Reading an antibody interface with a ClpS domain

The starting design is an antibody Fv modelled against the Adaptor protein ClpS core domain-containing protein of Emiliania huxleyi, with its heavy chain along a helix and its light chain over neighboring loops.

Target sequence: KFKLLLFNDTMNKREYVARILQQSVPGLTAADAYLIMQKAHKSGMAVVGVFELAEAYCDLLKAGGLIASVTEDE

Starting design: VH: QVQLQESGPGLVKPSQTLSLTCTVSAYSSSSLSNWNWIRQHPGKGLEWIGYILGSGKAKYNPSLKSRVTISRDTSKNQFSLKLSSVTAADTAVYYCARMGPGLLLGSWGQGTTLTVSS VL: DIQMTQSPSSLSASVGDRVTITCRASQNINAFLAWYQQKPGKVPKPLIYSASRLHSGVPSRFSGSGSGTDFTLTISSLQPEDVATYFCHQTESLPITFGAGTKLELK

Modelled complex:
Amino acid sequence: KFKLLLFNDTMNKREYVARILQQSVPGLTAADAYLIMQKAHKSGMAVVGVFELAEAYCDLLKAGGLIASVTEDE
Amino acid sequence: QVQLQESGPGLVKPSQTLSLTCTVSAYSSSSLSNWNWIRQHPGKGLEWIGYILGSGKAKYNPSLKSRVTISRDTSKNQFSLKLSSVTAADTAVYYCARMGPGLLLGSWGQGTTLTVSS
Amino acid sequence: DIQMTQSPSSLSASVGDRVTITCRASQNINAFLAWYQQKPGKVPKPLIYSASRLHSGVPSRFSGSGSGTDFTLTISSLQPEDVATYFCHQTESLPITFGAGTKLELK
Repeated sequence: KFKLLLFNDTMNKREYVARILQQSVPGLTAADAYLIMQKAHKSGMAVVGVFELAEAYCDLLKAGGLIASVTEDE
Repeated sequence: QVQLQESGPGLVKPSQTLSLTCTVSAYSSSSLSNWNWIRQHPGKGLEWIGYILGSGKAKYNPSLKSRVTISRDTSKNQFSLKLSSVTAADTAVYYCARMGPGLLLGSWGQGTTLTVSS
Repeated sequence: DIQMTQSPSSLSASVGDRVTITCRASQNINAFLAWYQQKPGKVPKPLIYSASRLHSGVPSRFSGSGSGTDFTLTISSLQPEDVATYFCHQTESLPITFGAGTKLELK
């Protein structure tokens, strides 16, 4: 499994970032997505979650204009 | 909107290698998309063959083991499937498909029928 | 591999009926489930993603529910054009796996 990471984003509105997160990743509530976005803003980076298919989600987030990456987490 | 078109031989003899190509048309961010091959056996359900990630890294169904290779030609907006050592069990309709939000297979090609027969 | 078991395998219903189709995962897949519709001779068409979210252009009579291992696709009032085979799939784990399908017919 891999950690899906979201980085601070100065190009997109906060509401947009939260919406893309919620739409892209199953199981995220609107509140979860907003908190993840806030943490990325405040701390520079946030863990979205740990998924076997995190790389596929990372591609979706990037296609939506977000700054994302993955790192291994076993 | 993204459009996908499969092309391939239609008929292949046992033990040969199947080669299929999916051509992606209309504007898209194909380098950031996840492209899938799926097949449907006669009168049966769907089987995921594998995908190629935006990074170029491919993942395959273990049931097909080392018989399958998925690759991408970015200069031609194409991705391909090679399936070696085919048998009658590989007879199916083969689809290419793009993953979207929630990893939904949101866009499908029309499918190409492959028959493996002597 | 995560097995997806659909029930019933086939179903007959009348126009206007409420139709329920289920999909059960062999292990927890959270909400990583989608539903597809396939009419005879046609390609699969996406209906629902993330277990309960309606794909663009899908009529509101379709809905999905569930999480974990038990999932339901509901058609609130069956229409003649809903005659099809319905598939679920999971994307929690590789390999991606599909249910065997539920064939829906008119009485």

All structures and binding effects here come from evaluating computer-generated interfaces, not from measurement. H: and L: mark the antibody's heavy and light chains, each numbered sequentially rather than by an antibody scheme; residues without a prefix are the target's.

On the helix, H:L53 rests against E55 and A56, H:K57 salt-bridges E55, and H:N34 and H:G54 form hydrogen bonds. H:L103 lies against L53, A56 and Y57, while L:F32 covers P26 and F51. Each step mutates the parent sequence, the best design so far.

What does H:N34F do?

Prediction: It is harmful. The CDR-H1 asparagine hydrogen-bonds to the A56 backbone and touches D59. Phenylalanine reaches A56 and L60 but cannot make that bond, and H:L103 loses A56. Although H:S55 gains a bond to D59, a compact polar side chain seems to fit better here.

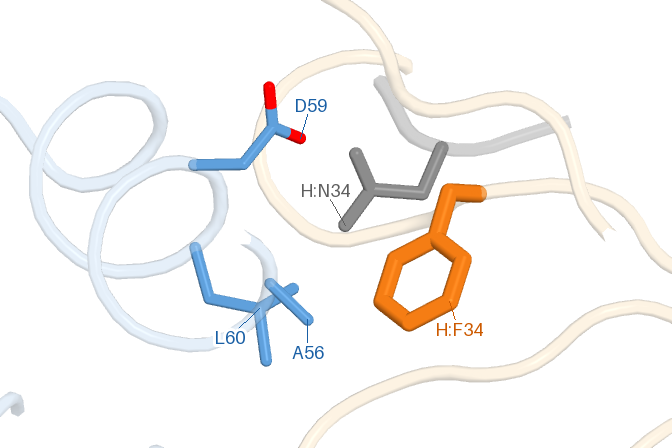
H:N34F near A56, D59 and L60, with the old side chain gray, the new one orange and target residues blue. Throughout, dashed lines are the polar contacts of just the one model drawn; the text goes by what most predictions agree on, which may be fewer bonds.

How does H:N34S+H:L53K+L:S93G compare?

Prediction: It underperforms badly in silico. The parent's H:N34 and H:L53 both hold the helix, while L:S93 only grazes E52 and L53. The variant cannot be placed reliably, so its contacts are unknown and no single mutation can be blamed.

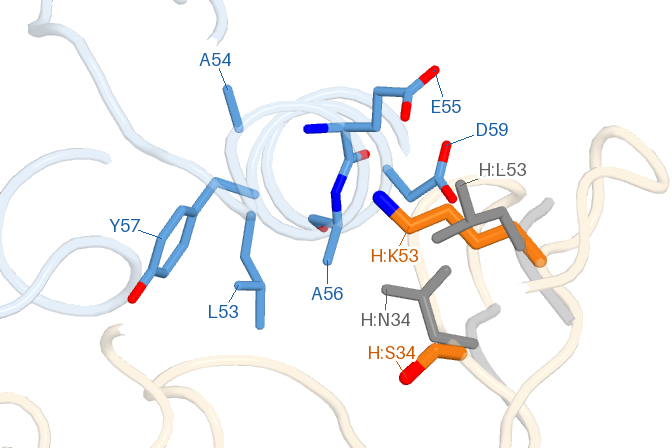
H:L53K and H:N34S overlaid on the parent's pose near E55, A56 and D59.

What follows from H:Y51G+H:L53Q?

Prediction: The calculation strongly disfavors the pair. In CDR-H2, glycine gives up the tyrosine's faint contact with L53 and A56, and glutamine keeps E55 but loses A56. The H:K57 salt bridge also disappears. Removing a ring and a hydrophobic side chain together may leave this loop poorly supported.

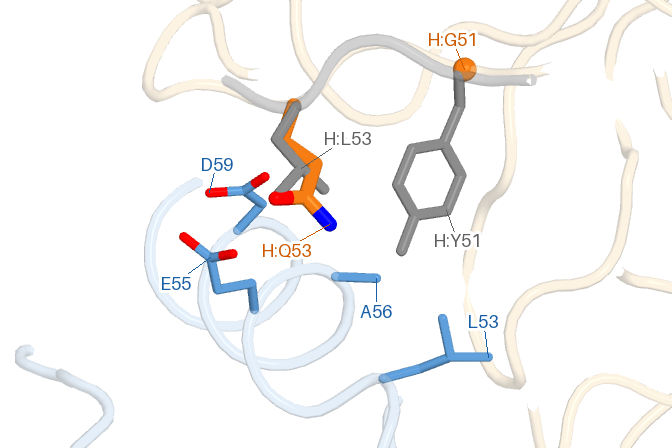
H:L53Q and H:Y51G with L53, E55, A56 and D59.

Does H:G100I change anything?

Prediction: It is harmless, but no improvement. Glycine and isoleucine alike only skim L60 from CDR-H3, so the added bulk finds little to grip. A salt bridge appears between H:K59 and E55 without a net benefit, and the parent stays.

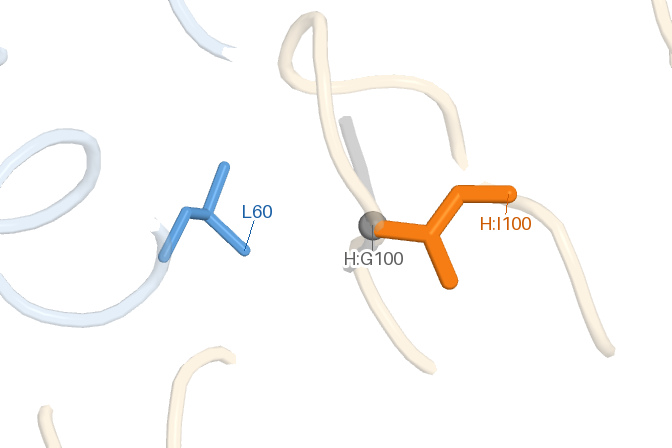
H:G100I beside L60.

How does H:L53I+H:P101I+L:T91S fare?

Prediction: It is expected to diminish binding sharply, and no dependable pose emerges. In the parent, H:P101 brushes Q23, S24 and L60, and L:T91 brushes L53 and Y57. Losing proline's rigidity or leucine's shape against E55 and A56 could matter, but the causes cannot be separated.

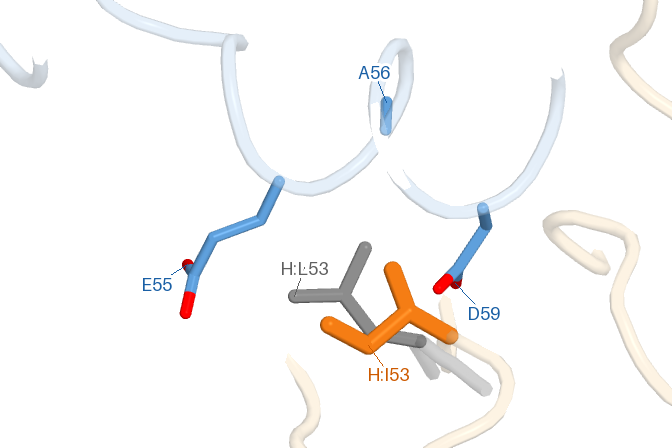
H:L53I with E55, A56 and D59.

What about H:L103M+L:A31Q?

Prediction: This variant underperforms in silico. Methionine keeps the leucine's partners and adds P26, while the CDR-L1 glutamine settles against G27, which alanine hardly reached. The contacts do not explain the decline, though methionine and glutamine both have more flexibility to lose on binding.

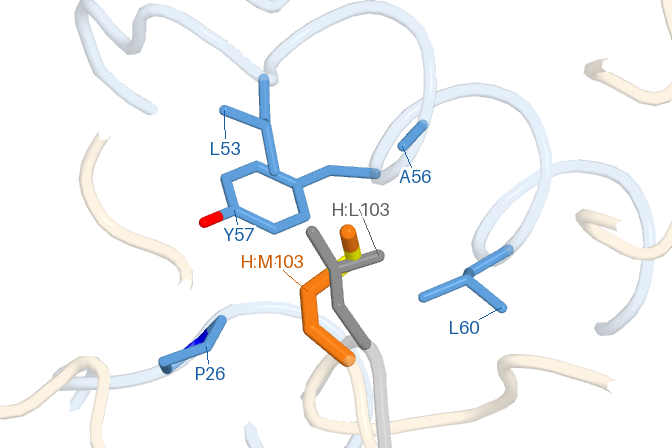
H:L103M among P26, L53, A56, Y57 and L60.

What is the effect of L:S50R+L:S93P?

Prediction: The combination is very harmful, leaving the pose uncertain. The small L:S50 originally sits against P26, and L:S93 is at the edge of E52 and L53. Arginine might crowd the first site, or proline might distort CDR-L3.

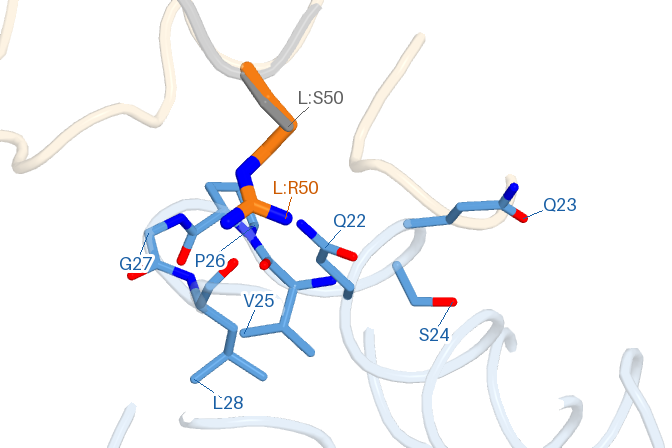
L:S50R overlaid on the parent's pose beside the Q22 to L28 stretch.

How is L:Y49W judged?

Prediction: It is expected to boost binding. This framework tyrosine scarcely reaches Q23, whereas tryptophan lies against both Q23 and P26, and L:S50 gains a hydrogen bond to the G27 backbone. The broader ring plausibly covers this patch better in this background. The variant becomes the parent sequence.

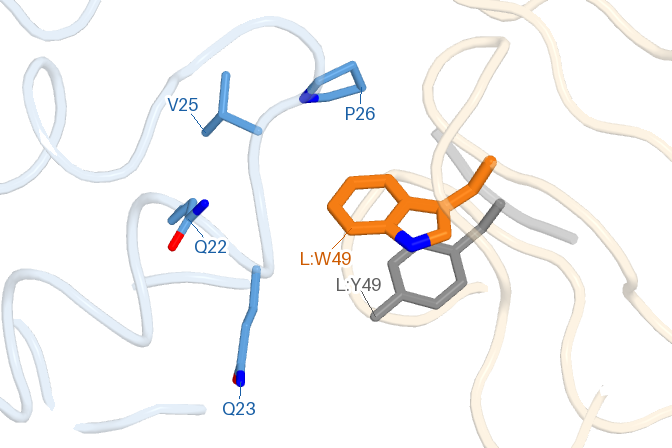
L:Y49W with Q22, Q23, V25 and P26.

What happens with H:G100D+L:S50T?

Prediction: The calculation disfavors it. Aspartate, like glycine, only skims L60. Threonine retains P26 but drops the G27 hydrogen bond, while L:W49 loses P26 and H:L32 loses A63. Either a charge near hydrophobic L60 or an extra methyl beside P26 could be responsible.

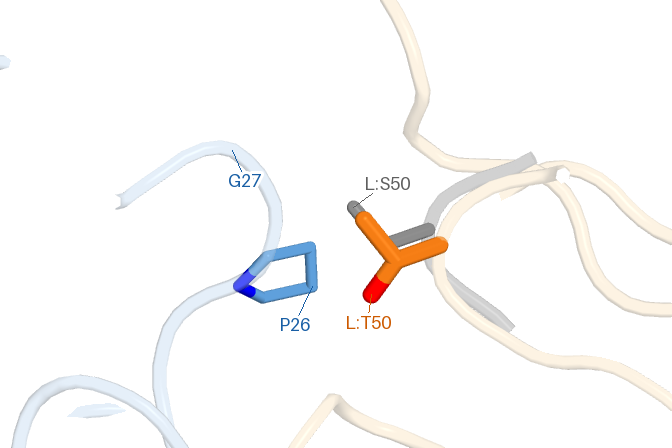
L:S50T next to P26 and G27.

Where does H:L32Y+H:G54S+H:K59Y lead?

Prediction: It outperforms the parent in silico and replaces it. Tyrosine at H:32 keeps K62 and A63 and adds D59. Serine preserves the glycine's backbone bond to D59 and adds a hydrogen bond through its side chain. At H:59, a salt bridge that lysine makes with E55 in this parent gives way to tyrosine's hydrogen bond and packing. H:N34 also gains contact with D59, and H:L103 with L60. Closer coverage of the helix probably helps, but the credit belongs to the set.

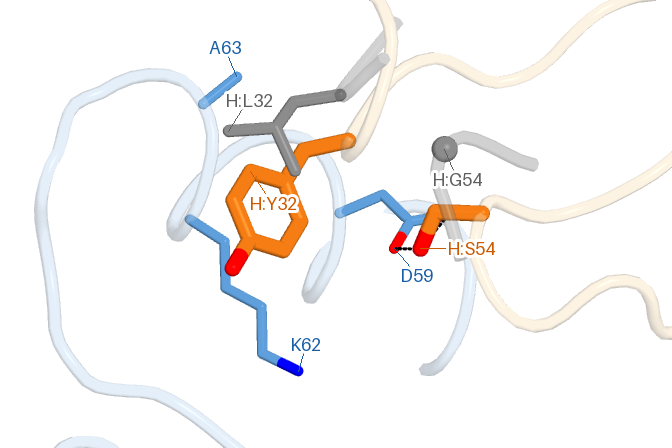
H:L32Y and H:G54S with D59, K62 and A63.

What does L:F32E bring?

Prediction: Binding is essentially unchanged, so the parent stays. Glutamate keeps F51, gives up P26 and hydrogen-bonds to Y57. Elsewhere H:Y51 gains L53, while L:W49 loses P26 and L:S93 loses a bond to E52. The gains and losses may roughly cancel.

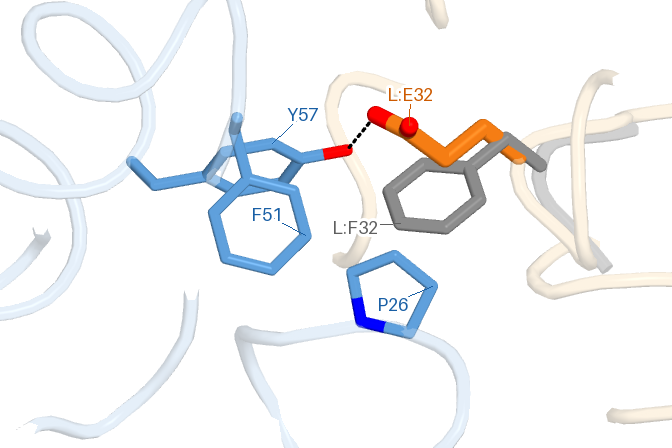
L:F32E with P26, F51 and Y57.

How does H:L53E+H:S54D+L:S50N perform?

Prediction: It is strongly disfavored, with no trustworthy placement. The replaced residues had engaged E55 and A56, D59, and P26 and G27, respectively. Putting carboxylates opposite acidic E55 and D59 suggests repulsion, although the asparagine may contribute too.

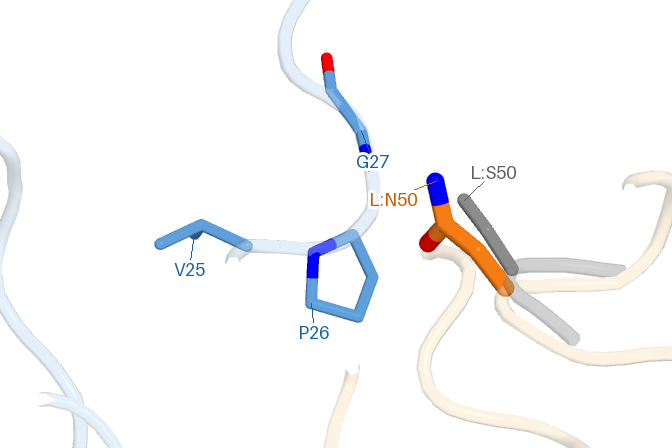
L:S50N overlaid on the parent's pose near V25, P26 and G27.

What comes of H:Y59I?

Prediction: It is neutral and is not kept. Isoleucine loses the tyrosine's hydrogen bond and packing with E55, while H:K57 moves against E55 and L:L94 against E52. Neighbors may compensate, and this tyrosine appears dispensable.

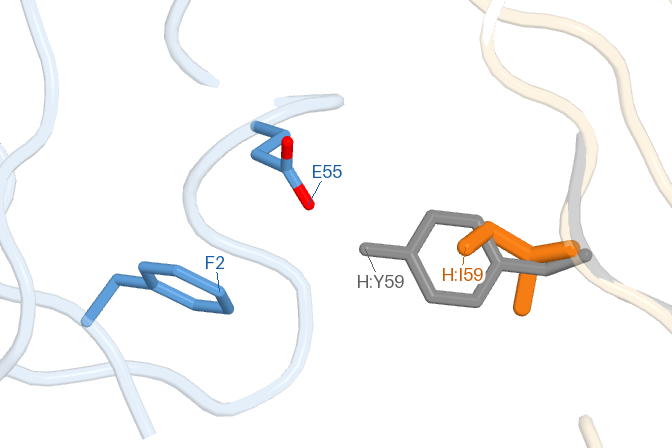
H:Y59I with F2 and E55.

Does H:S30A matter?

Prediction: Modelled binding stays about level, and the parent is retained. Neither residue at this CDR-H1 position makes lasting contact with the target, so the hydroxyl probably has little role.

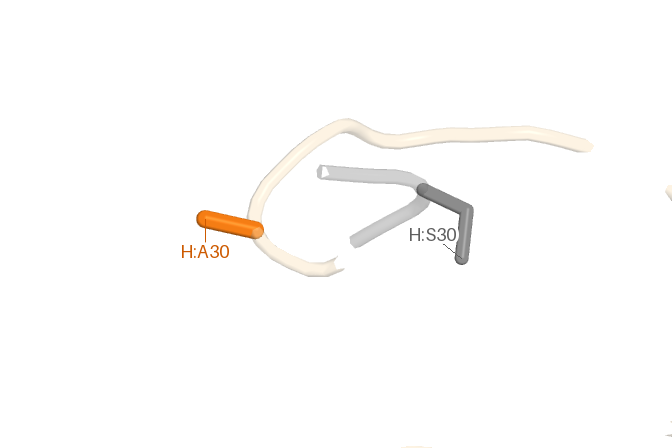
H:S30A with the parent overlaid on the variant's pose and no target residue near enough to draw.

What about L:T91P?

Prediction: It is harmless, without earning a place in the parent. Threonine brushes L53 and Y57, and proline only L53. H:Y51 gains L53 as L:W49 loses P26. This marginal CDR-L3 site apparently accommodates a rigid ring.

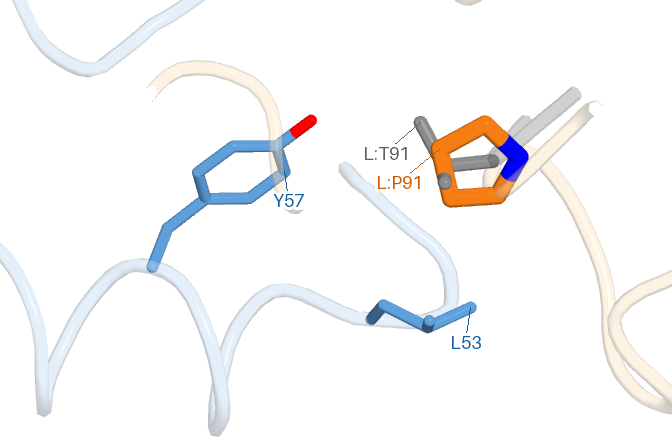
L:T91P near L53 and Y57.

How does L:F32Q compare?

Prediction: The calculation has no clear preference, so phenylalanine stays. Glutamine keeps P26, loses F51 and hydrogen-bonds to Y57, while L:W49 again loses P26. As with glutamate, a polar bond seems able to replace some aromatic packing.

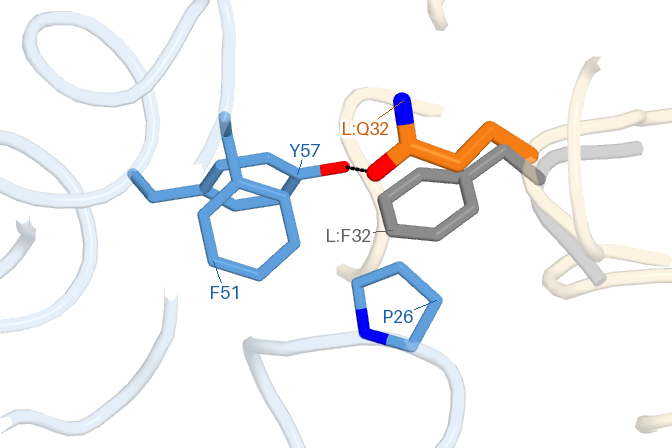
L:F32Q with P26, F51 and Y57.

What results from L:L33F+L:W49Y?

Prediction: The pair is helpful and becomes the parent sequence. Neither residue at L:33 steadily touches the target. Restoring tyrosine at L:49 gives up P26 and loosens the contact with Q23, and the L:S50 bond to G27 and L:S93 bond to E52 vanish. These contacts do not explain the gain. Phenylalanine may support CDR-L1 from within, but it is not tested alone.

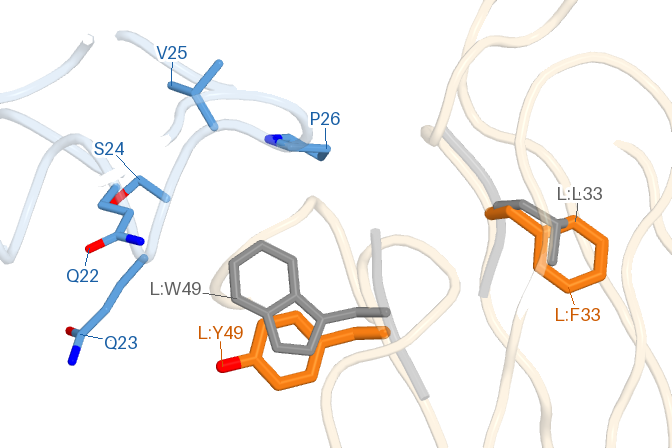
L:W49Y and L:L33F with the Q22 to P26 stretch.

What does H:G106D do?

Prediction: It makes little difference and is not adopted. Neither glycine nor aspartate holds a contact with the target from this CDR-H3 position, which may be why the charge is tolerated.

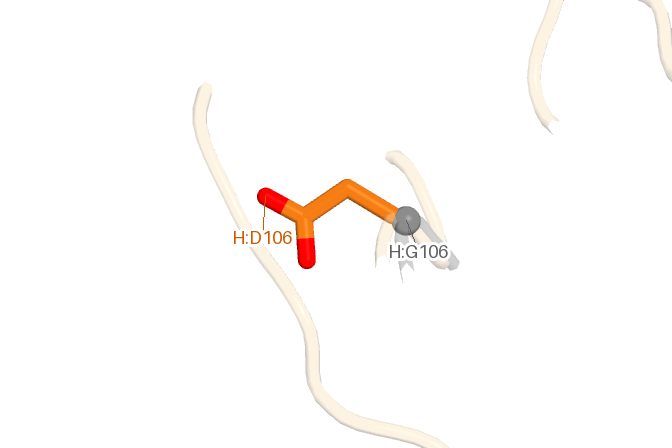
H:G106D, with no target residue near enough to draw.

The best design overall carries H:L32Y+H:G54S+H:K59Y+L:L33F, with L:49 back to tyrosine. It far outperforms the starting design in silico, and its interface is modelled with confidence.

Final design: VH: QVQLQESGPGLVKPSQTLSLTCTVSAYSSSSYSNWNWIRQHPGKGLEWIGYILSSGKAYYNPSLKSRVTISRDTSKNQFSLKLSSVTAADTAVYYCARMGPGLLLGSWGQGTTLTVSS VL: DIQMTQSPSSLSASVGDRVTITCRASQNINAFFAWYQQKPGKVPKPLIYSASRLHSGVPSRFSGSGSGTDFTLTISSLQPEDVATYFCHQTESLPITFGAGTKLELK

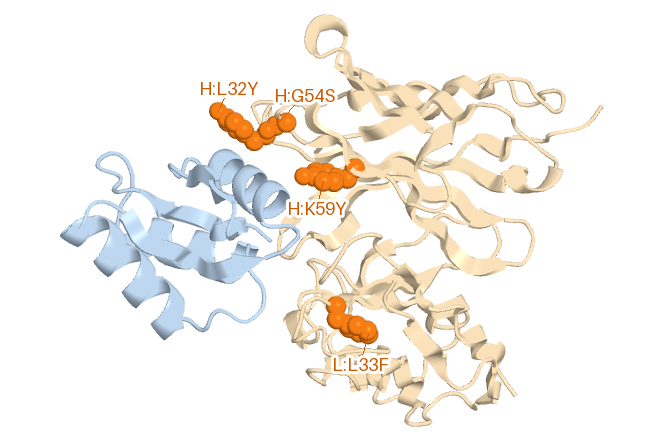
The final complex, with the target pale blue, the binder pale orange and side chains that differ from the start as orange spheres.

The predictions favor close coverage of the target helix from E55 to A63. That means a compact hydrogen-bonding residue, H:N34, at the A56 backbone, and leucines at H:53 and H:103 around A56. The acidic face takes donors: H:K57 for E55 and H:S54 for D59. H:Y32 spreads its ring over D59, K62 and A63, though it and H:S54 improve the design only as part of a set.

Around the helix, the favored design keeps a small L:S50 against P26, the H:G102 backbone bond to S24, the L:E92 salt bridge to K1, and L:L94 at E52 and L53. Of these, only L:50 is varied. L:32 accepts phenylalanine or a polar partner for Y57, H:59 tolerates isoleucine, and tryptophan at L:49 helps in one background without being required.

The calculations argue against phenylalanine at H:34 and, less directly, against acids facing E55 and D59. Every variant replacing H:L53 or L:S50 also falls behind, although always with other mutations present. Extra contacts alone do not ensure better predicted binding.